Scientist: The surface this nanobody covers is a mostly helical patch on an aminoglycoside phosphotransferase from Streptomycetaceae, possibly just one domain of the enzyme.

The target is MGLGDAAVDLIAAWYLLPAHARGVFRTALRADDAAWARGRGWALSTALGELRYYRDSNPAMVTIARHVIREVLTDDGSAP

The starting nanobody is QVQLVESGGGLVQPGGSLRLSCAASGFTISNYLMSWVRQAPGEGFEWVSSIASSGRTYDGDSAKGRFTTSRDDAKNTLYLQMSNLQPEDTGVYYCATLLISGGRITSVSWGQGTQVTVSS

The two are predicted to dock like this:
């Protein structure tokens, strides 16, 4: 599983940005509903994989993965 | 070791300009999305801009029309050229990226930040 430029661009919304910045970021990337949903799914899938992979070896990444999972799940429907 | 170090901040009068730098070491920035984020005193983080590995830039509301993000892959350095600065732009400016190895994100890397103060 590799991340391309588009995937890395999209997942930054949940890994790097606070919730209130994501709508502005989405608009700047001109991501339509389908692309945004894929990016959100990629962020969730990636974070779940990282949680499993780093569970006993990288506590910092486990913390990041839990944060991203929480961000994706709370960002799921009311507004951008 | 992987490191991002911001510099170029300072005190500037309203309407003035500054150029921020983010020097990277321990990895090459050429394949990564690089971002600028800022935090004003007592506030949360605000996304300023990003630049993709392709050179494509994405600007937040605060950056549009005033700030230009660029990268110099030969110097492994990210830049933020800021113009027409206003007191609302005061804050600590950070660069950040996602590091990838073996198809996984291995860390979220941030610099220590550089202070920008816009005041008379």
């Amino acid at each position: 599983m590799g991340l391309g430029d588009a995937a890395v661009d999209l997942i930054a919304a949940w890994y790097l940005l606070p919730a209130h910045a994501r709508g502005v970021f989405r608009t700047a990337l001109r991501a339509d509903d389908a692309a945004w949903a894929r990016g959100r799914g990629w962020a969730l899938s990636t974070a779940l994989g990282e949680l499993r992979y780093y569970r006993d070896s990288n506590p910092a990444m486990v913390t990041i993965a839990r944060h991203v999972i929480r961000e994706v799940l709370t960002d799921d429907g009311s507004a951008p | 070791q992987v490191q991002l170090v911001e510099s170029g901040g300072g005190l500037v009068q309203p309407g003035g300009s500054l150029r921020l730098s983010c020097a990277a070491s321990g990895f090459t920035i050429s394949n990564y999305l690089m971002s600028w984020v800022r935090q004003a005193p007592g506030e949360g983080f605000e996304w300023v801009s990003s630049i993709a590995s392709s050179g494509r830039t994405y600007d937040g509301d605060s950056a549009k029309g005033r700030f230009t993000t660029s990268r110099d892959d030969a110097k492994n350095t990210l830049y933020l050229q800021m113009s027409n600065l206003q007191p609302e732009d005061t804050g600590v400016y950070y660069c950040a990226t996602l590091l990838i190895s073996g198809g996984r994100i291995t860390s979220v890397s941030w610099g220590q930040g550089t202070q920008v103060t816009v005041s008379s």

What lies in that patch?

Colleague: Largely nonpolar side chains, including the target's I11, A12, Y15, L16, F25, L29 and M61, along with the acidic D9 and E50. Numbering is sequential along each chain, not an antibody scheme. All structures and binding effects here are computed, not measured.

Scientist: We compare each mutant with the parent, the best design so far. Is A52R/T106P likely to make the binder stickier?

Colleague: No, likely far less sticky. The binder's A52, in CDR2, only grazes the target's D9, and T106, in CDR3, brushes Y54 and M61. The mutant has no reliable pose. Arginine may be too bulky despite the nearby acid, or proline may distort CDR3.

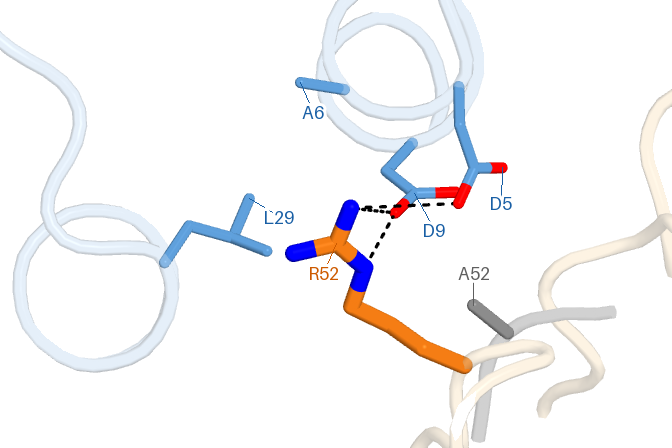
A52R near the target's D5, D9 and L29, with the old side chain gray, the new one orange and target residues blue. Throughout, dashed lines are the polar contacts of just the one model drawn; the description keeps to bonds found in a majority of the models.

Scientist: How does R104F/S107M change predicted affinity?

Colleague: Probably lowers it. In CDR3, R104 rests against the target's Y53, while S107 skims M61. Both replacements are greasier, yet no convincing complex emerges. Losing a positive charge near the target's E50 could be the cost.

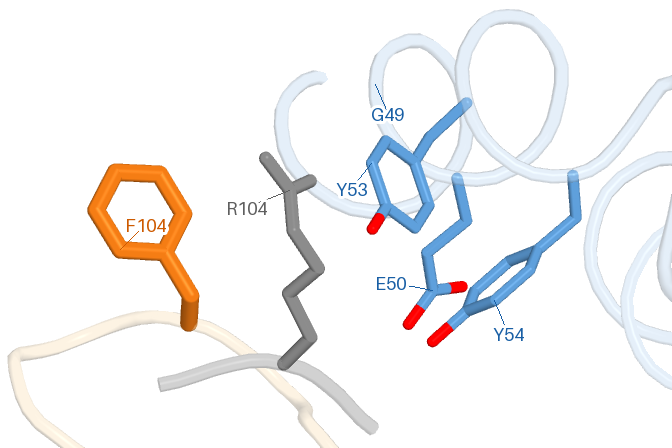
R104F beside the target's E50, Y53 and Y54.

Scientist: Is R104L/T106I predicted to bind less or more avidly than the parent?

Colleague: Less avidly. Leucine replaces the arginine lying on the target's Y53, and isoleucine removes a hydroxyl near Y54 and M61. The placement is uncertain, but this edge may suit polar side chains better.

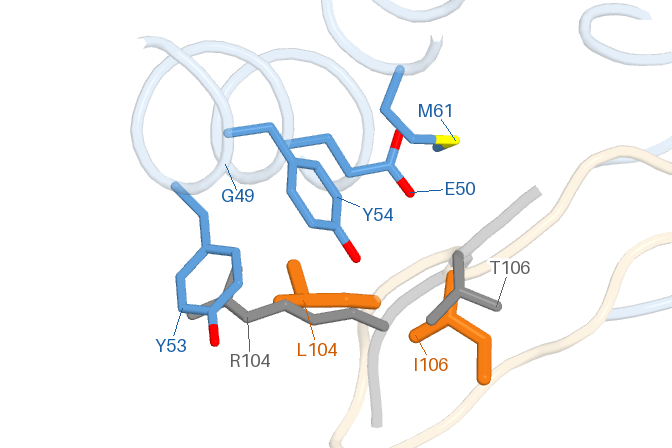
R104L/T106I with the target's E50, Y53, Y54 and M61.

Scientist: Is L33V/Y58E a weaker or stronger partner in the models?

Colleague: Much weaker, it appears, with no settled pose. The binder's L33, in CDR1, leans on the target's D9, and Y58, in CDR2, covers A28 and L29. Valine has less reach, and glutamate would put a charge on nonpolar surface near an acid. Either could hurt.

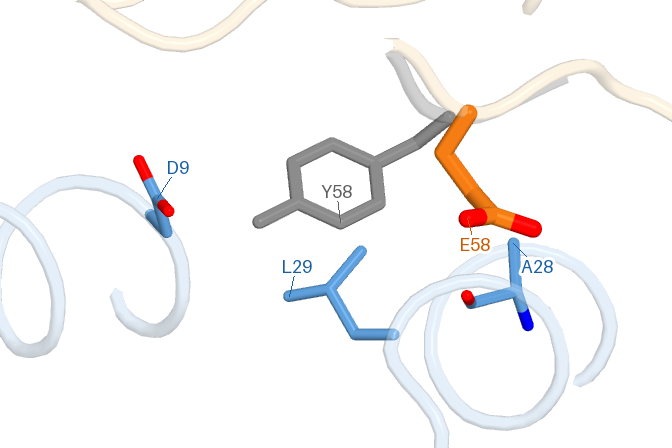
Y58E, laid onto the parent's pose, near the target's D9, A28 and L29.

Scientist: Does N31S/I105F make it a weaker binder?

Colleague: Yes, it is predicted to be far weaker. N31, in CDR1, hardly reaches the target's D5. But I105, in CDR3, nestles against Y15, E50 and M61, with backbone hydrogen bonds to E50 and Y54. The mutant cannot be placed reliably, perhaps because a phenyl ring overfills that space.

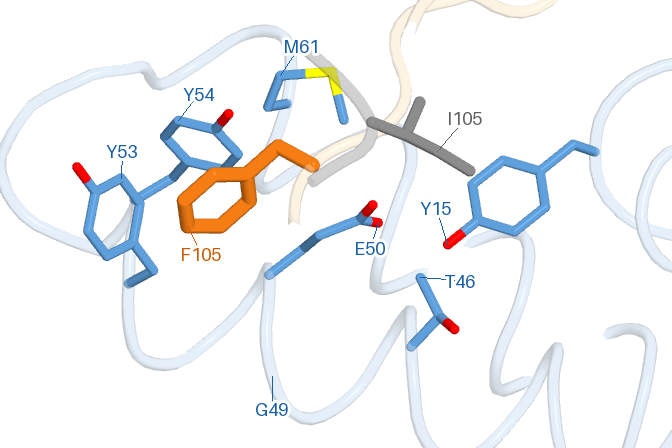
I105F, overlaid on the parent's pose, among the target's Y15, E50, Y54 and M61.

Scientist: Does T97I/R104Y give better predicted affinity than the parent has?

Colleague: No, poorer affinity. T97, in CDR3, has only a glancing contact with the target's L16. Tyrosine at 104 could in principle stack on Y53, but no dependable pose supports that. Again the arginine is gone, and again a second edit clouds the cause.

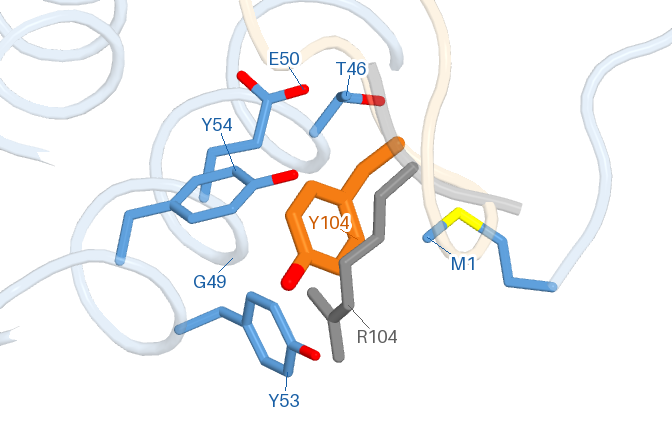
R104Y, set on the parent's pose, by the target's E50, Y53 and Y54.

Scientist: Is S35W/R56L likely to make the binder stickier?

Colleague: No, likely much less sticky. S35, in CDR1, just reaches the target's L16, and R56, in CDR2, has no steady contact. The mutant's position is unresolved. I suspect tryptophan needs more room than the serine leaves.

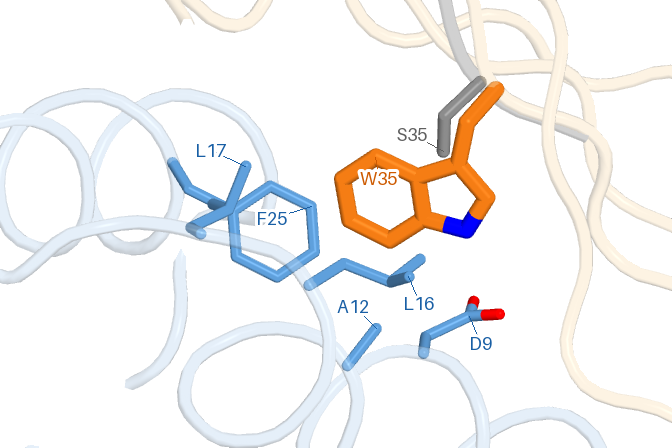
S35W near the target's A12, L16, L17 and F25.

Scientist: How does S53E/I105V change predicted affinity?

Colleague: Probably raises it a great deal, so this becomes the parent. The binder's position 53, in CDR2, goes from grazing the target's D5 to having no steady contact. V105 keeps isoleucine's packing on Y15, E50 and M61, and the backbone hydrogen bonds to E50 and Y54. Being one carbon smaller, it may fit more easily, but the contacts don't explain the gain or say which edit earns it.

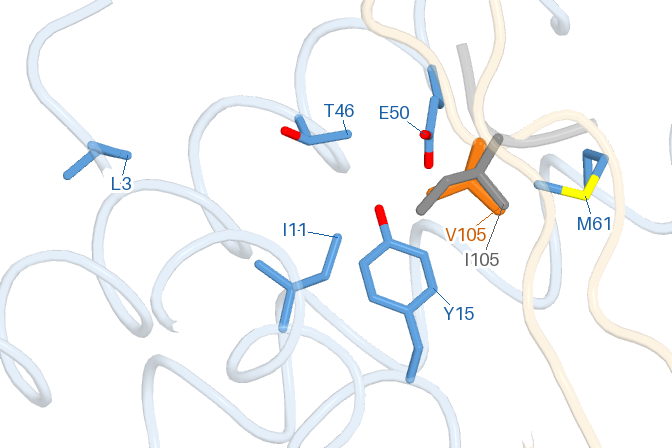
I105V among the target's I11, Y15, E50 and M61.

Scientist: Would Y58L/L98R be expected to bind less or more avidly?

Colleague: Far less avidly, with no trustworthy pose. The binder's Y58 lies on the target's L29, and L98, in CDR3, sits against I11, A12, Y15 and L16. Burying arginine in that oily cluster should be costly, though losing the tyrosine may matter too.

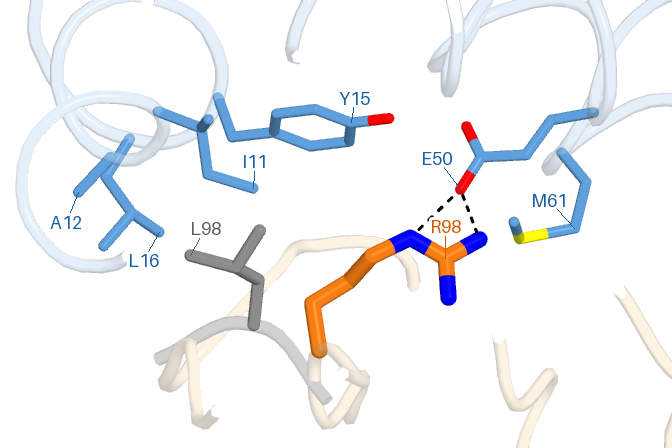
L98R against the target's I11, A12, Y15 and L16.

Scientist: Is E53K/L98M a weaker or stronger partner in the models?

Colleague: Stronger, it appears, and both edits carry forward. Like the glutamate, the binder's K53 has no steady contact. M98 meets the same target residues as leucine: I11, A12, Y15 and L16. Flexible methionine may mould to them better, or lysine may suit the acidic neighbourhood of D5 and D9. The contacts can't decide.

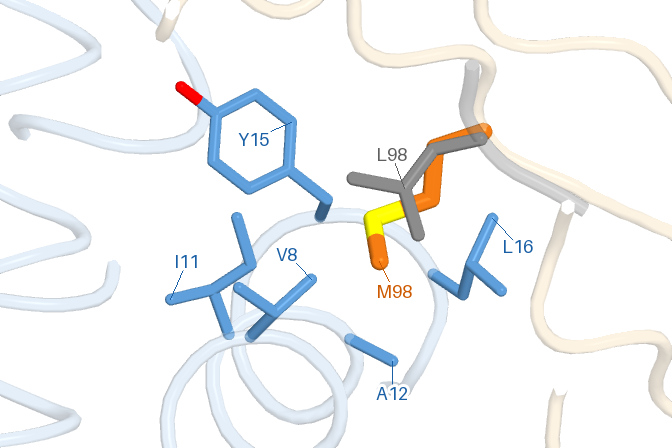
L98M with the target's V8, I11, A12, Y15 and L16.

Scientist: Does A96V/S107W make it a weaker binder?

Colleague: Yes, much weaker by prediction. Both CDR3 positions actually gain contact: V96 presses on the target's L16, which alanine only brushes in this parent, and W107 covers A60 and M61, where serine skims M61. But the binder's framework F45 loses its packing on P18. Added bulk may shift the whole binder, so a local gain need not help overall.

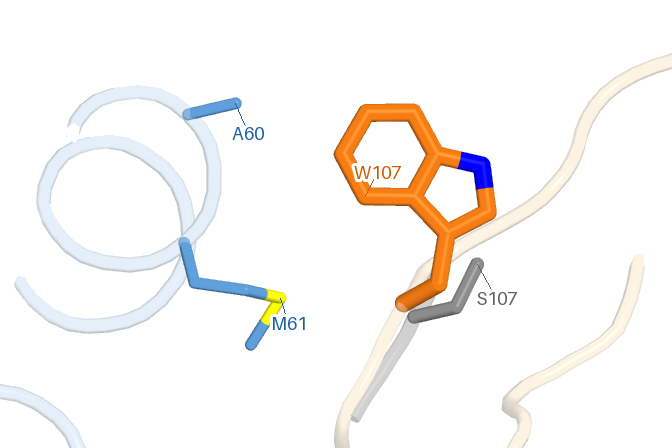
S107W beside the target's A60 and M61.

Scientist: Does S50D/M98V give better predicted affinity?

Colleague: No, far poorer, and the binding mode is unclear. S50, in CDR2, lies at the edge of the target's F25, an unfriendly spot for a charge. Valine at 98 may also be too short to span I11, A12, Y15 and L16 as leucine and methionine do.

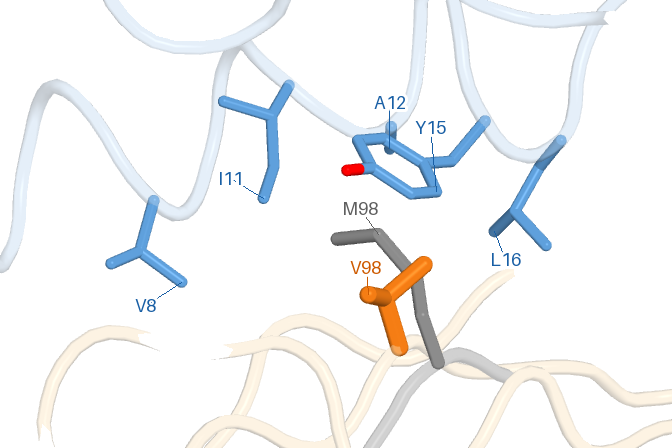
M98V facing the target's I11, A12, Y15 and L16.

Scientist: Is R104Y/V105F likely to make the binder stickier?

Colleague: No, likely far less sticky. In this parent, R104 lies along the target's E50, Y53 and Y54, and V105 is tucked against Y15, E50 and M61. With two rings there, no clear pose forms. Each of these replacements also features in an earlier losing mutant, which suggests this stretch of CDR3 takes aromatics poorly.

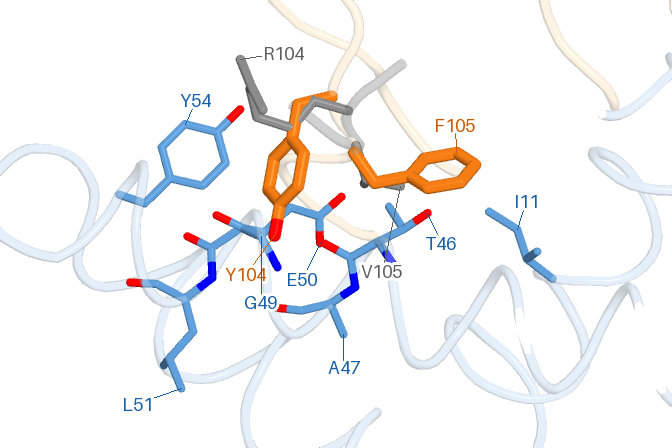
R104Y/V105F, placed on the parent's pose, near the target's T46, E50 and Y54.

Scientist: How does T97A/V108S change predicted affinity?

Colleague: Probably lowers it sharply, leaving the pose in doubt. T97 makes little contact with the target's L16, whereas V108, in CDR3, sits on I64. Serine would give up that nonpolar pairing, and losing both beta-branched residues might loosen the loop's base.

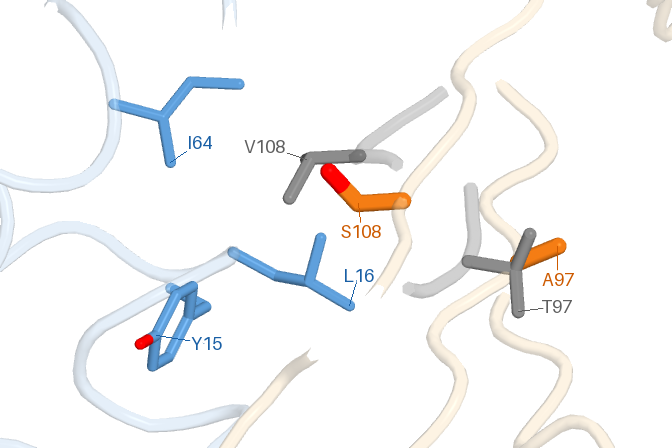
T97A/V108S, mapped onto the parent's pose, with the target's Y15, L16 and I64.

Scientist: Is A52P/D59I predicted to bind less or more avidly?

Colleague: More avidly, making it the new parent. These CDR2 positions still only graze the target, 52 at D9 and 59 at A28. The gains are among their neighbours: the binder's R56 now hydrogen-bonds to the backbone of A28 and lies against R30, and Y58 gains packing on D9. Proline may stiffen the loop, or replacing the aspartate may let it settle differently.

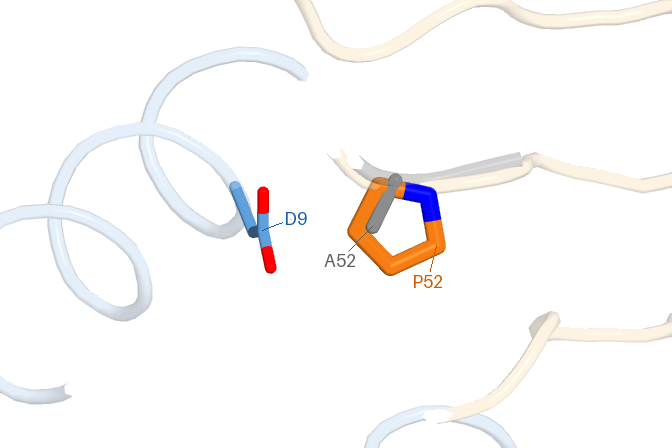
A52P next to the target's D9.

Scientist: Is Y58M/R104A a weaker or stronger partner in the models?

Colleague: Much weaker, it appears. Y58 touches the target's D9 and L29 and hydrogen-bonds to D9. Methionine lies on F25, A28 and L29 but has no hydroxyl for that bond. A104 only brushes T46 and E50, where arginine rests on E50 and Y53. Elsewhere, the binder's D61 gains contact with V24, but F45 leaves P18, A96 leaves L16, and R56 loses its bond to A28. The whole interface seems to shift.

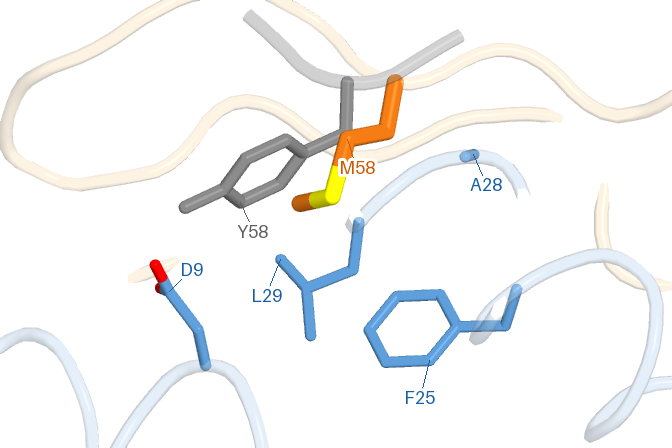
Y58M among the target's D9, F25, A28 and L29.

Scientist: Does S35V/S50E make it a weaker binder?

Colleague: Yes, predicted to be far weaker, with no credible pose. These serines lightly touch the target's L16 and F25, respectively. As with the earlier tryptophan and aspartate, the replacements may crowd a tight space or bury a charge.

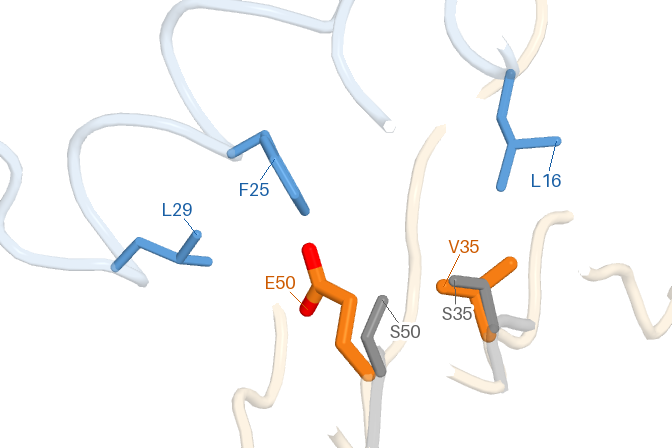
S35V/S50E, superposed on the parent's pose, by the target's L16, F25 and L29.

Scientist: Does M98L/V105I give better predicted affinity?

Colleague: No, poorer affinity. Both positions return to their starting residues and keep the same target partners, and the binder's R104 even adds contact with Y54. The contacts don't explain the drop, but it shows that the predictions prefer M98 and V105 as a pair, without separating their shares.

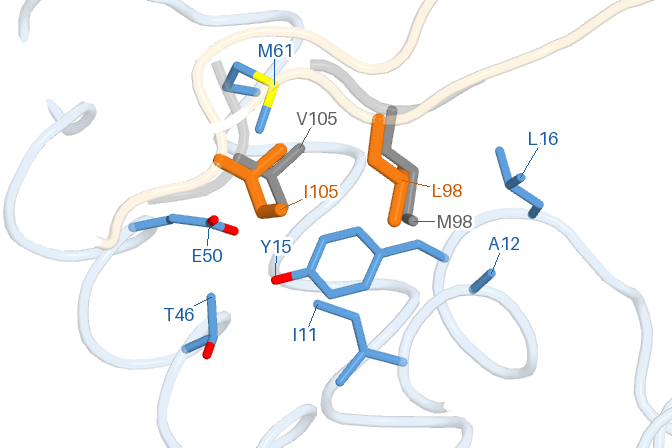
M98L/V105I with the target's I11, Y15, L16, E50 and M61.

Scientist: Which design is best overall?

Colleague: The one carrying A52P/S53K/D59I/L98M/I105V. It is predicted to bind far better than the starting nanobody, with a confidently modelled interface.

Its sequence is QVQLVESGGGLVQPGGSLRLSCAASGFTISNYLMSWVRQAPGEGFEWVSSIPKSGRTYIGDSAKGRFTTSRDDAKNTLYLQMSNLQPEDTGVYYCATMLISGGRVTSVSWGQGTQVTVSS

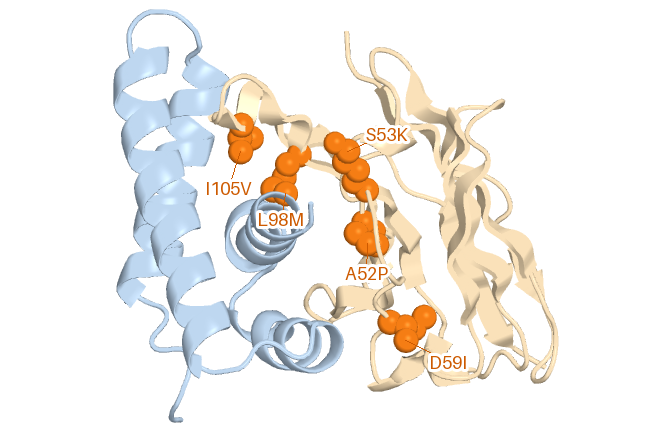
The final complex, with the target pale blue, the binder pale orange and side chains that differ from the start as orange spheres.

Scientist: So what does this target want from a binder?

Colleague: The predictions favor nonpolar side chains of the right size in CDR3: methionine at 98 against the target's I11, A12, Y15 and L16, valine at 105 against Y15, E50 and M61, and valine at 108 on I64. Keep the backbone hydrogen bonds from 105 to E50 and Y54, and the long, charged R104 beside E50 and Y53.

In CDR2, they favor Y58, whose ring and hydroxyl serve the target's L29 and D9, with P52 and I59 together and R56 reaching the backbone of A28. The framework contributes too, though those positions go unvaried: F45 meets P18 and H20, W47 covers L17, V24, F25 and A28, and W110 rests on L16.

Avoid rings at 104 and 105, charged or short residues at 98, acids at 50, and extra bulk at 35, 96 and 107. Since every mutant pairs two edits, each single-position preference remains an inference.